The target is a SLAP domain-containing protein from Bacillales: MQKLQYEPAWDKAISAQDRLLIEQVFQQTKEQDKRISCCLIRTAINHKQQKLIITLIHNRTDQQLKFRNTEISIITETEKITQNFTIDALQIPPFCSMPWTFIFDESIDFQFTEIKQIDIEI

The starting binder is a nanobody, numbered sequentially along its chain: EVQLVESGGGLVQPGGSLTLSCAASGFTFDYYDDAWYRQAPGKKRELVAGITNVGITFFMDSVKGRFTISRDNAKNSVYLQMNSLRAEDTAVYYCARKEVGPGNGLRTFRSWGQGTLVTVSS

Predicted structure:
Amino acid sequence: MQKLQYEPAWDKAISAQDRLLIEQVFQQTKEQDKRISCCLIRTAINHKQQKLIITLIHNRTDQQLKFRNTEISIITETEKITQNFTIDALQIPPFCSMPWTFIFDESIDFQFTEIKQIDIEI
Amino acid sequence: EVQLVESGGGLVQPGGSLTLSCAASGFTFDYYDDAWYRQAPGKKRELVAGITNVGITFFMDSVKGRFTISRDNAKNSVYLQMNSLRAEDTAVYYCARKEVGPGNGLRTFRSWGQGTLVTVSS
């Protein structure tokens, strides 16, 4: 059975509104065929002009998912945009889903409204 | 600074319907979520429904299936459609806009409207 978990700093910081949002996205998306998937929740741009992609990550495998030089791809109508991430704090246990914000470099140009899919290349 | 004005409240019988509107004006960041909260006399303000900047909606349990939320970017307006109204839905309803802050997207600040009264009574 898939479980929703929060990284400790997320758990401390998350608002009640965002907790409800993430819980409902989890219930709607937890059971799918793909072994590892990434759902878009929200986007933003920070003061450094970096693109924030707030997601829910599903690990539906029996292995812990770790992020070491892991390629994250944003698929739009017209292109595939990638960036590699090393995130020691993000370790997703077997059969667990966790929210996470991926912060893409300011030099990477894509439109948030064009995002069709987010892939984690394992 | 954004200003939020609610309208559409009123007296309605149980089982009836109302549409609440929230018009936003003034300065608006591109990356925000909108939500409706409500507060009954003697109760804490509670989240009713929300919508993210990418269109993900979420609802408190007691209103799921009865309420819907939508956003019209051209009119800078947010709507709460309330159907199958019950006496416990009686409250002052507030529109809220939540702007995503710097960092990993967990820090936000919120602007509130003045509220619109909904009374559900026989």
């Amino acid at each position: 059975m898939q479980k929703l978990q929060y990284e400790p700093a997320w758990d401390k910081a998350i608002s009640a509104q965002d907790r409800l949002l993430i819980e409902q996205v989890f219930q709607q998306t937890k059971e799918q065929d793909k072994r590892i998937s990434c759902c878009l929740i929200r986007t933003a741009i920070n003061h450094k002009q970096q693109k924030l992609i707030i997601t829910l990550i599903h690990n539906r495998t029996d292995q812990q998912l770790k992020f070491r030089n892991t390629e994250i791809s944003i698929i739009t109508e017209t292109e595939k945009i990638t960036q590699n991430f090393t995130i020691d704090a993000l370790q997703i246990p077997p059969f667990c889903s966790m929210p996470w914000t991926f912060i893409f470099d300011e030099s990477i140009d894509f439109q948030f409204t064009e995002i069709k899919q987010i892939d984690i290349e394992i | 600074e954004v200003q939020l004005v609610e309208s559409g409240g009123g007296l309605v019988q149980p089982g009836g319907s109302l549409t609440l509107s929230c018009a936003a004006s003034g300065f608006t960041f591109d990356y925000y979520d909108d939500a409706w909260y409500r507060q009954a006399p003697g109760k804490k303000r509670e989240l009713v429904a929300g919508i993210t900047n990418v269109g993900i909606t979420f609802f408190m349990d007691s209103v799921k299936g009865r309420f819907t939320i939508s956003r019209d970017n051209a009119k800078n307006s947010v709507y709460l459609q309330m159907n199958s109204l019950r006496a416990e839905d009686t409250a002052v309803y507030y529109c809220a806009r939540k702007e995503v802050g710097p960092g990993n997207g967990l820090r936000t600040f919120r602007s509130w409207g003045q509220g619109t009264l909904v009374t559900v009574s026989s």

All complexes here are computer models, and all binding outcomes are predicted rather than measured.

## Candidate 1

Problem: True or false: the binder with D33K and T52S is predicted to bind less tightly than the starting baseline.

Solution: True, far less tightly. The binder's Asp33 (CDR1) forms a salt bridge with target Arg42, while its Thr52 (CDR2) rests against target Leu21 and hydrogen-bonds to the Ile41 backbone. Lysine might repel Arg42, but the candidate has no reliable pose to confirm this.

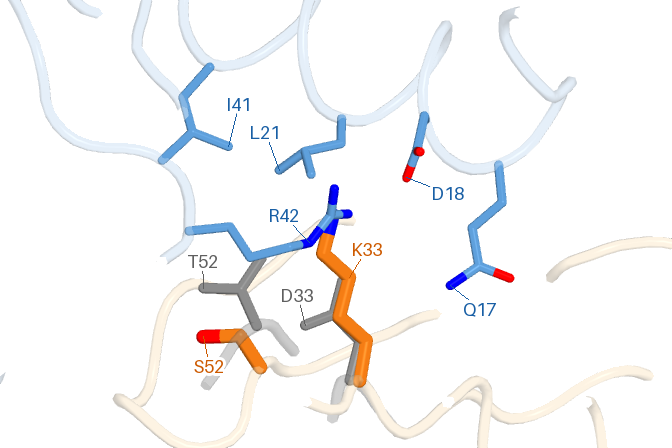
D33K and T52S are shown near target Leu21, Ile41 and Arg42, with old side chains gray, new ones orange and target residues blue. Throughout, dashed lines are the polar contacts of just the one model drawn; the text follows the consensus of the predictions, so the two can differ.

## Candidate 2

Problem: Do T52R and P102Q leave the target more firmly bound than the baseline does?

Solution: No, predicted binding is far weaker. The binder's Pro102 (CDR3) only grazes target Asn46 and His47, whereas its Thr52 fits against Leu21 and Ile41. Arginine may be too bulky there, though the new pose is uncertain.

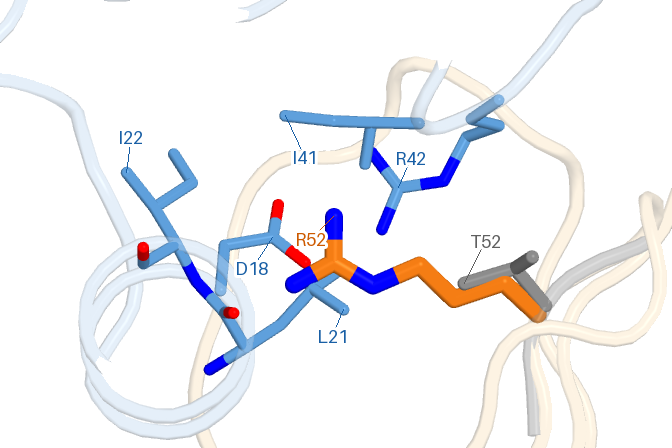
T52R is shown near target Leu21, Ile41 and Arg42.

## Candidate 3

Problem: What consequence do F59R and N104L have for binding?

Solution: Predicted binding weakens. Binder position 59 (CDR2) keeps its backbone hydrogen bond to target Gln24. In CDR3, Leu104 meets target Trp10 but lacks Asn104's backbone bond to target Thr101, and binder Tyr31 leaves target Ala44. The new nonpolar contact apparently fails to compensate.

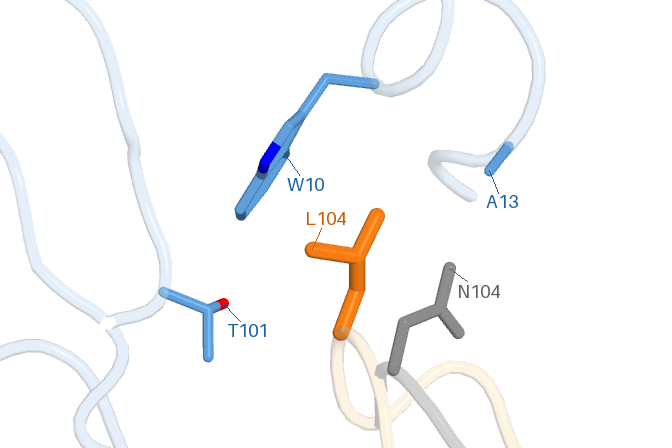
N104L is shown with target Trp10, Ala13 and Thr101.

## Candidate 4

Problem: True or false: Y31L with F58W is predicted to loosen binding.

Solution: True, greatly. The binder's Tyr31 (CDR1) covers target Ala44, Ile45 and Phe112, and its Phe58 (CDR2) lies on the target helix bearing Gln17, Leu20 and Leu21. Removing one ring or enlarging the other could spoil the fit; no dependable pose emerges.

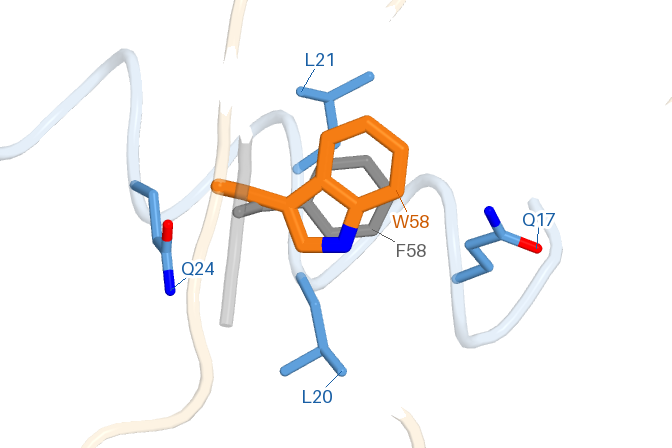
F58W is shown beside target Gln17, Leu20 and Leu21.

## Candidate 5

Problem: Is the target held more firmly after G103I and R110S?

Solution: Yes, predicted binding is firmer, and this becomes the baseline. Binder Gly103 skims target Asn46, Leu52 and Ile103, and binder Arg110 skims Gln17. Neither replacement makes a lasting contact, but binder Gly105 gains a backbone hydrogen bond to target Arg42, suggesting an indirect effect on CDR3's shape.

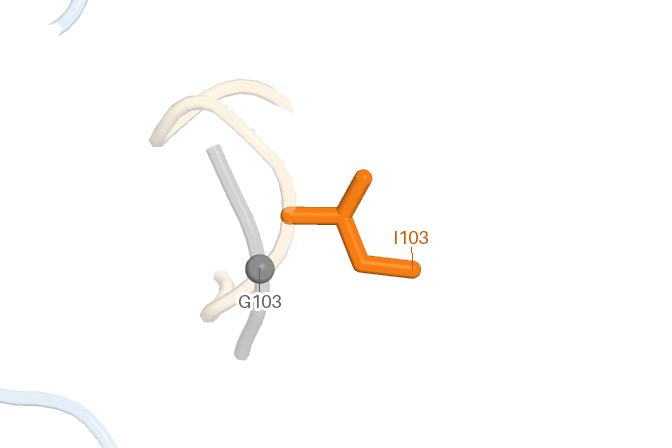
G103I is shown on the binder.

## Candidate 6

Problem: How do D33Y and F58V affect binding?

Solution: Predicted binding becomes much weaker. Tyrosine cannot reproduce binder Asp33's salt bridge to target Arg42, and valine offers target Leu20 and Leu21 less surface than phenylalanine. Either loss could matter, as the model cannot place this candidate reliably.

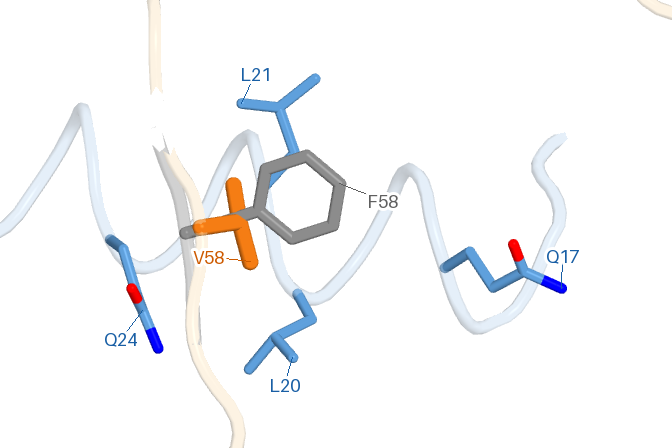
F58V is shown near target Leu20 and Leu21.

## Candidate 7

Problem: True or false: the F58Y, I103G candidate is predicted to bind less tightly than the baseline.

Solution: False; it is predicted to bind more tightly, and both substitutions carry forward. Binder Tyr58 retains the packing against target Leu20 and Leu21, and adds contact and a hydrogen bond with Gln17. A hydroxyl-bearing ring plausibly suits this partly polar patch. The restored binder Gly103, lightly touching target Asn46 and Leu52, may also contribute.

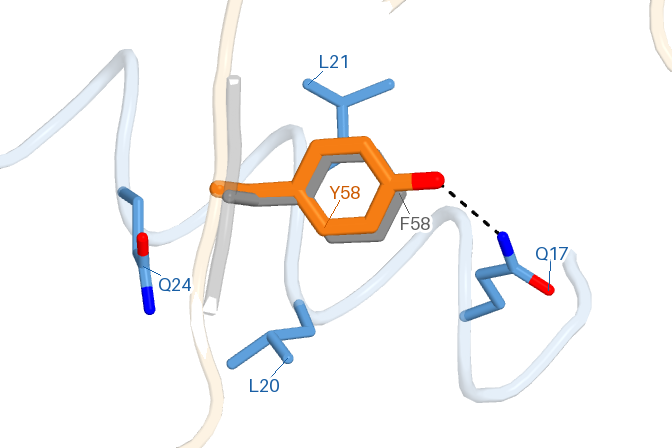
F58Y is shown with target Gln17, Leu20 and Leu21.

## Candidate 8

Problem: Do F59Y and V100P give a firmer hold on the target?

Solution: No, the predicted hold is far looser. Binder Phe59 bonds to target Gln24 through its backbone, and binder Val100 (CDR3) leans on target Arg42 and Ala44. Proline might distort that loop, but there is no trustworthy pose to check.

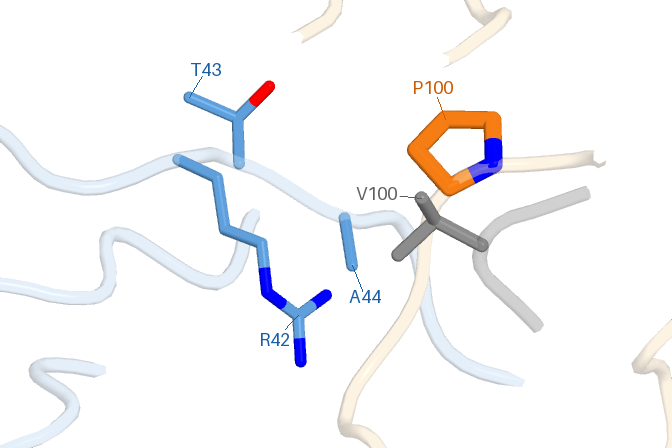
V100P is shown beside target Arg42, Thr43 and Ala44.

## Candidate 9

Problem: What do Y58F and L106S do to binding?

Solution: Predicted binding falls sharply. Binder Phe58 keeps only target Leu21, losing the Gln17 hydrogen bond. In CDR3, Leu106 sits against target Trp10 and Asp18, whereas the small, polar serine finds no steady partner. The pose shifts and binder Asn104 loses target Thr101, so both original side chains may serve as anchors.

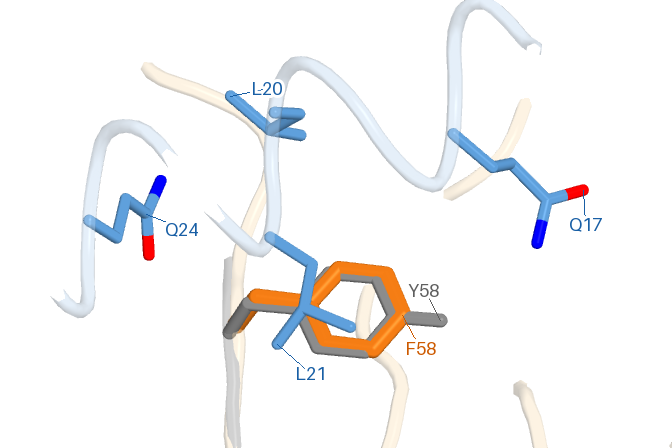
Y58F is shown near target Gln17, Leu20 and Leu21.

## Candidate 10

Problem: True or false: V54L with Y58I lowers predicted affinity.

Solution: True, by a wide margin. Binder Val54 (CDR2) nestles against target Leu40, Ile41 and Thr43, where leucine may crowd. Isoleucine lacks binder Tyr58's ring and its hydroxyl for target Gln17. Without a credible pose, both explanations remain tentative.

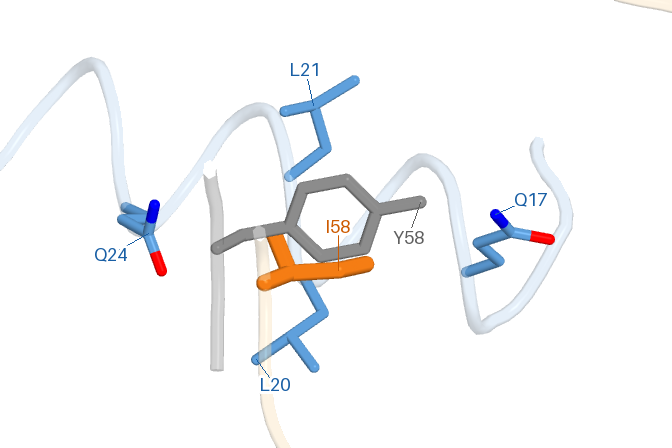
Y58I is shown beside target Gln17, Leu20 and Leu21.

## Candidate 11

Problem: Do R107S and F109R leave the target more firmly bound?

Solution: Yes, modelled binding is firmer, making this the baseline. In CDR3, Arg107 has no stable target partner, but Ser107 hydrogen-bonds to target Ser15 and Asp18, also engaging Asp18 through its backbone. A short polar side chain seems to fit here. Binder position 109 makes no steady contact before or after, though an indirect contribution is possible.

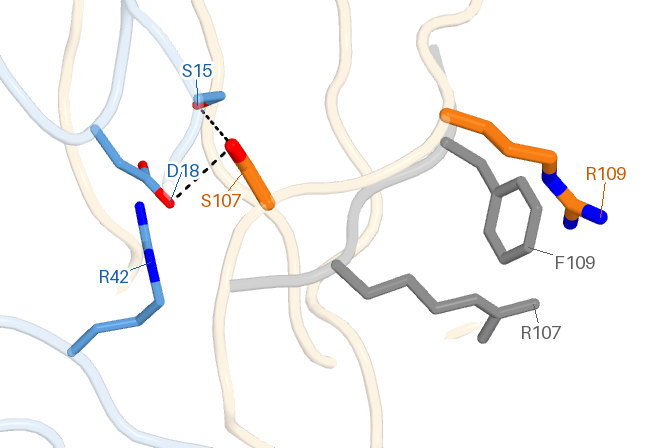
R107S and F109R are shown with target Ser15, Asp18 and Arg42.

## Candidate 12

Problem: What effect do P102Q and G105R have on binding?

Solution: Computed binding weakens. Binder Pro102 rests on target Asn46 and His47, while glutamine contacts Leu52 instead. Binder Arg105 loses glycine's backbone bond to target Arg42. The binder's Tyr31, Asn104 and Leu106 also lose target Ala44, Thr101 and Trp10, respectively. Proline and glycine may therefore help shape CDR3.

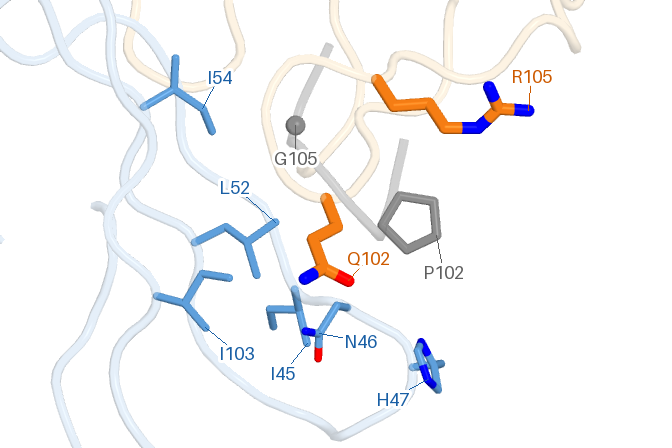
P102Q and G105R are shown near target Asn46, His47 and Leu52.

## Candidate 13

Problem: True or false: Y58R with N104G is expected to bind less tightly than the baseline.

Solution: True, much less tightly. Charged arginine may suit target Leu20 and Leu21 poorly compared with binder Tyr58, and glycine may loosen the loop where binder Asn104 bonds to target Thr101. The pose is too uncertain to tell.

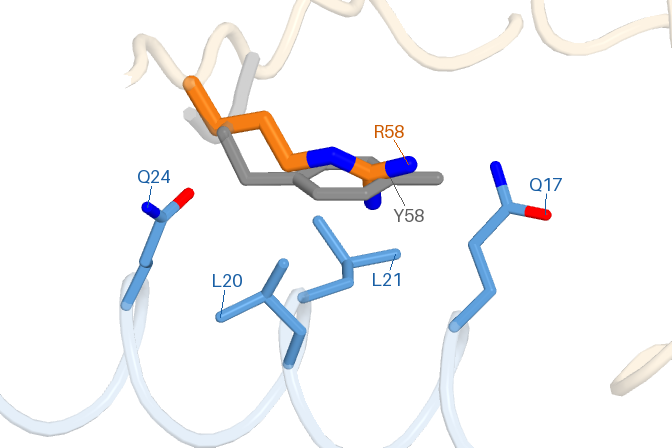
Y58R is shown with target Gln17, Leu20, Leu21 and Gln24.

## Candidate 14

Problem: Does the binder grip more firmly with A35D and L106Q?

Solution: No, its predicted grip is far weaker. Binder Gln106 keeps leucine's contacts with target Trp10, Ala13 and Ile14, even adding a bond to the Ile14 backbone. Position 35 (CDR1) still only brushes target Gln17. Elsewhere, binder Asn53 loses a bond to target Thr43 and binder Ile56 leaves Leu21, while binder Lys98 gains a salt bridge to target Asp18 but nears like-charged Arg42. These mixed changes do not clearly explain the drop; burying polar groups may be costly.

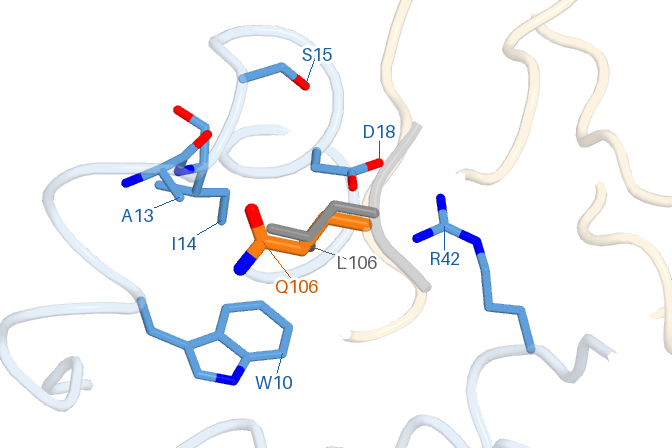
L106Q is shown beside target Trp10, Ala13 and Ile14.

## Candidate 15

Problem: What consequence do N53Y and V54L have for binding?

Solution: Predicted binding becomes far weaker. In CDR2, Asn53 hydrogen-bonds to both the backbone and side chain of target Thr43, and Val54 contacts target Leu40 and Thr43. Larger residues may not fit against this strand, although no convincing pose is available.

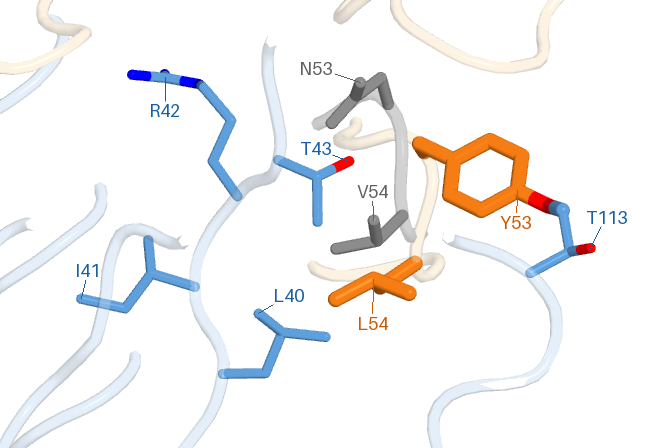
N53Y and V54L are shown near target Leu40 and Thr43.

## What the predictions favor

Candidate 11 is best overall, carrying F58Y, R107S, F109R and R110S, with predicted binding far better than the start: EVQLVESGGGLVQPGGSLTLSCAASGFTFDYYDDAWYRQAPGKKRELVAGITNVGITYFMDSVKGRFTISRDNAKNSVYLQMNSLRAEDTAVYYCARKEVGPGNGLSTRSSWGQGTLVTVSS

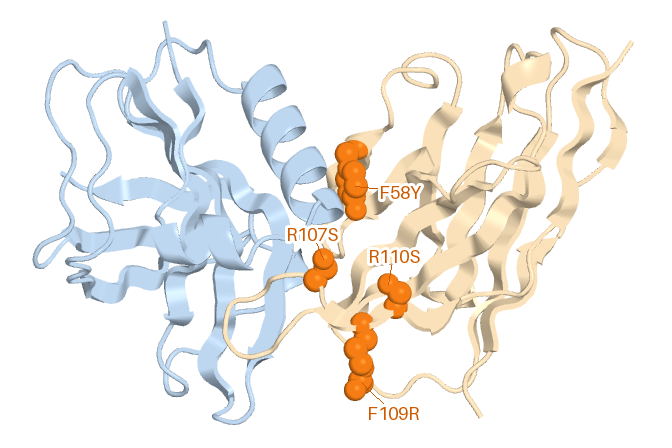
The final complex shows the target in pale blue and the binder in pale orange, with side chains that differ from the start as orange spheres.

Because substitutions come in pairs, individual preferences are inferences. Along the target's Gln17–Gln24 helix, the predictions favor binder Tyr58, which combines ring packing with a hydrogen bond. Along the target's Leu40–Ile45 strand, they favor the binder's compact Thr52, Asn53 and Val54, aromatic Tyr31, and acidic Asp33 opposite target Arg42.

In CDR3, they favor nonpolar Leu106 against target Trp10 and small, polar Ser107 beside target Ser15 and Asp18, with Val100, Pro102, Asn104 and Gly105 preserving the loop's packing and backbone bonds.

On the binder, the predictions argue against extra bulk at 52–54, losing the acid at 33, polar replacements at 106, and aliphatic, charged or oversized residues at 58.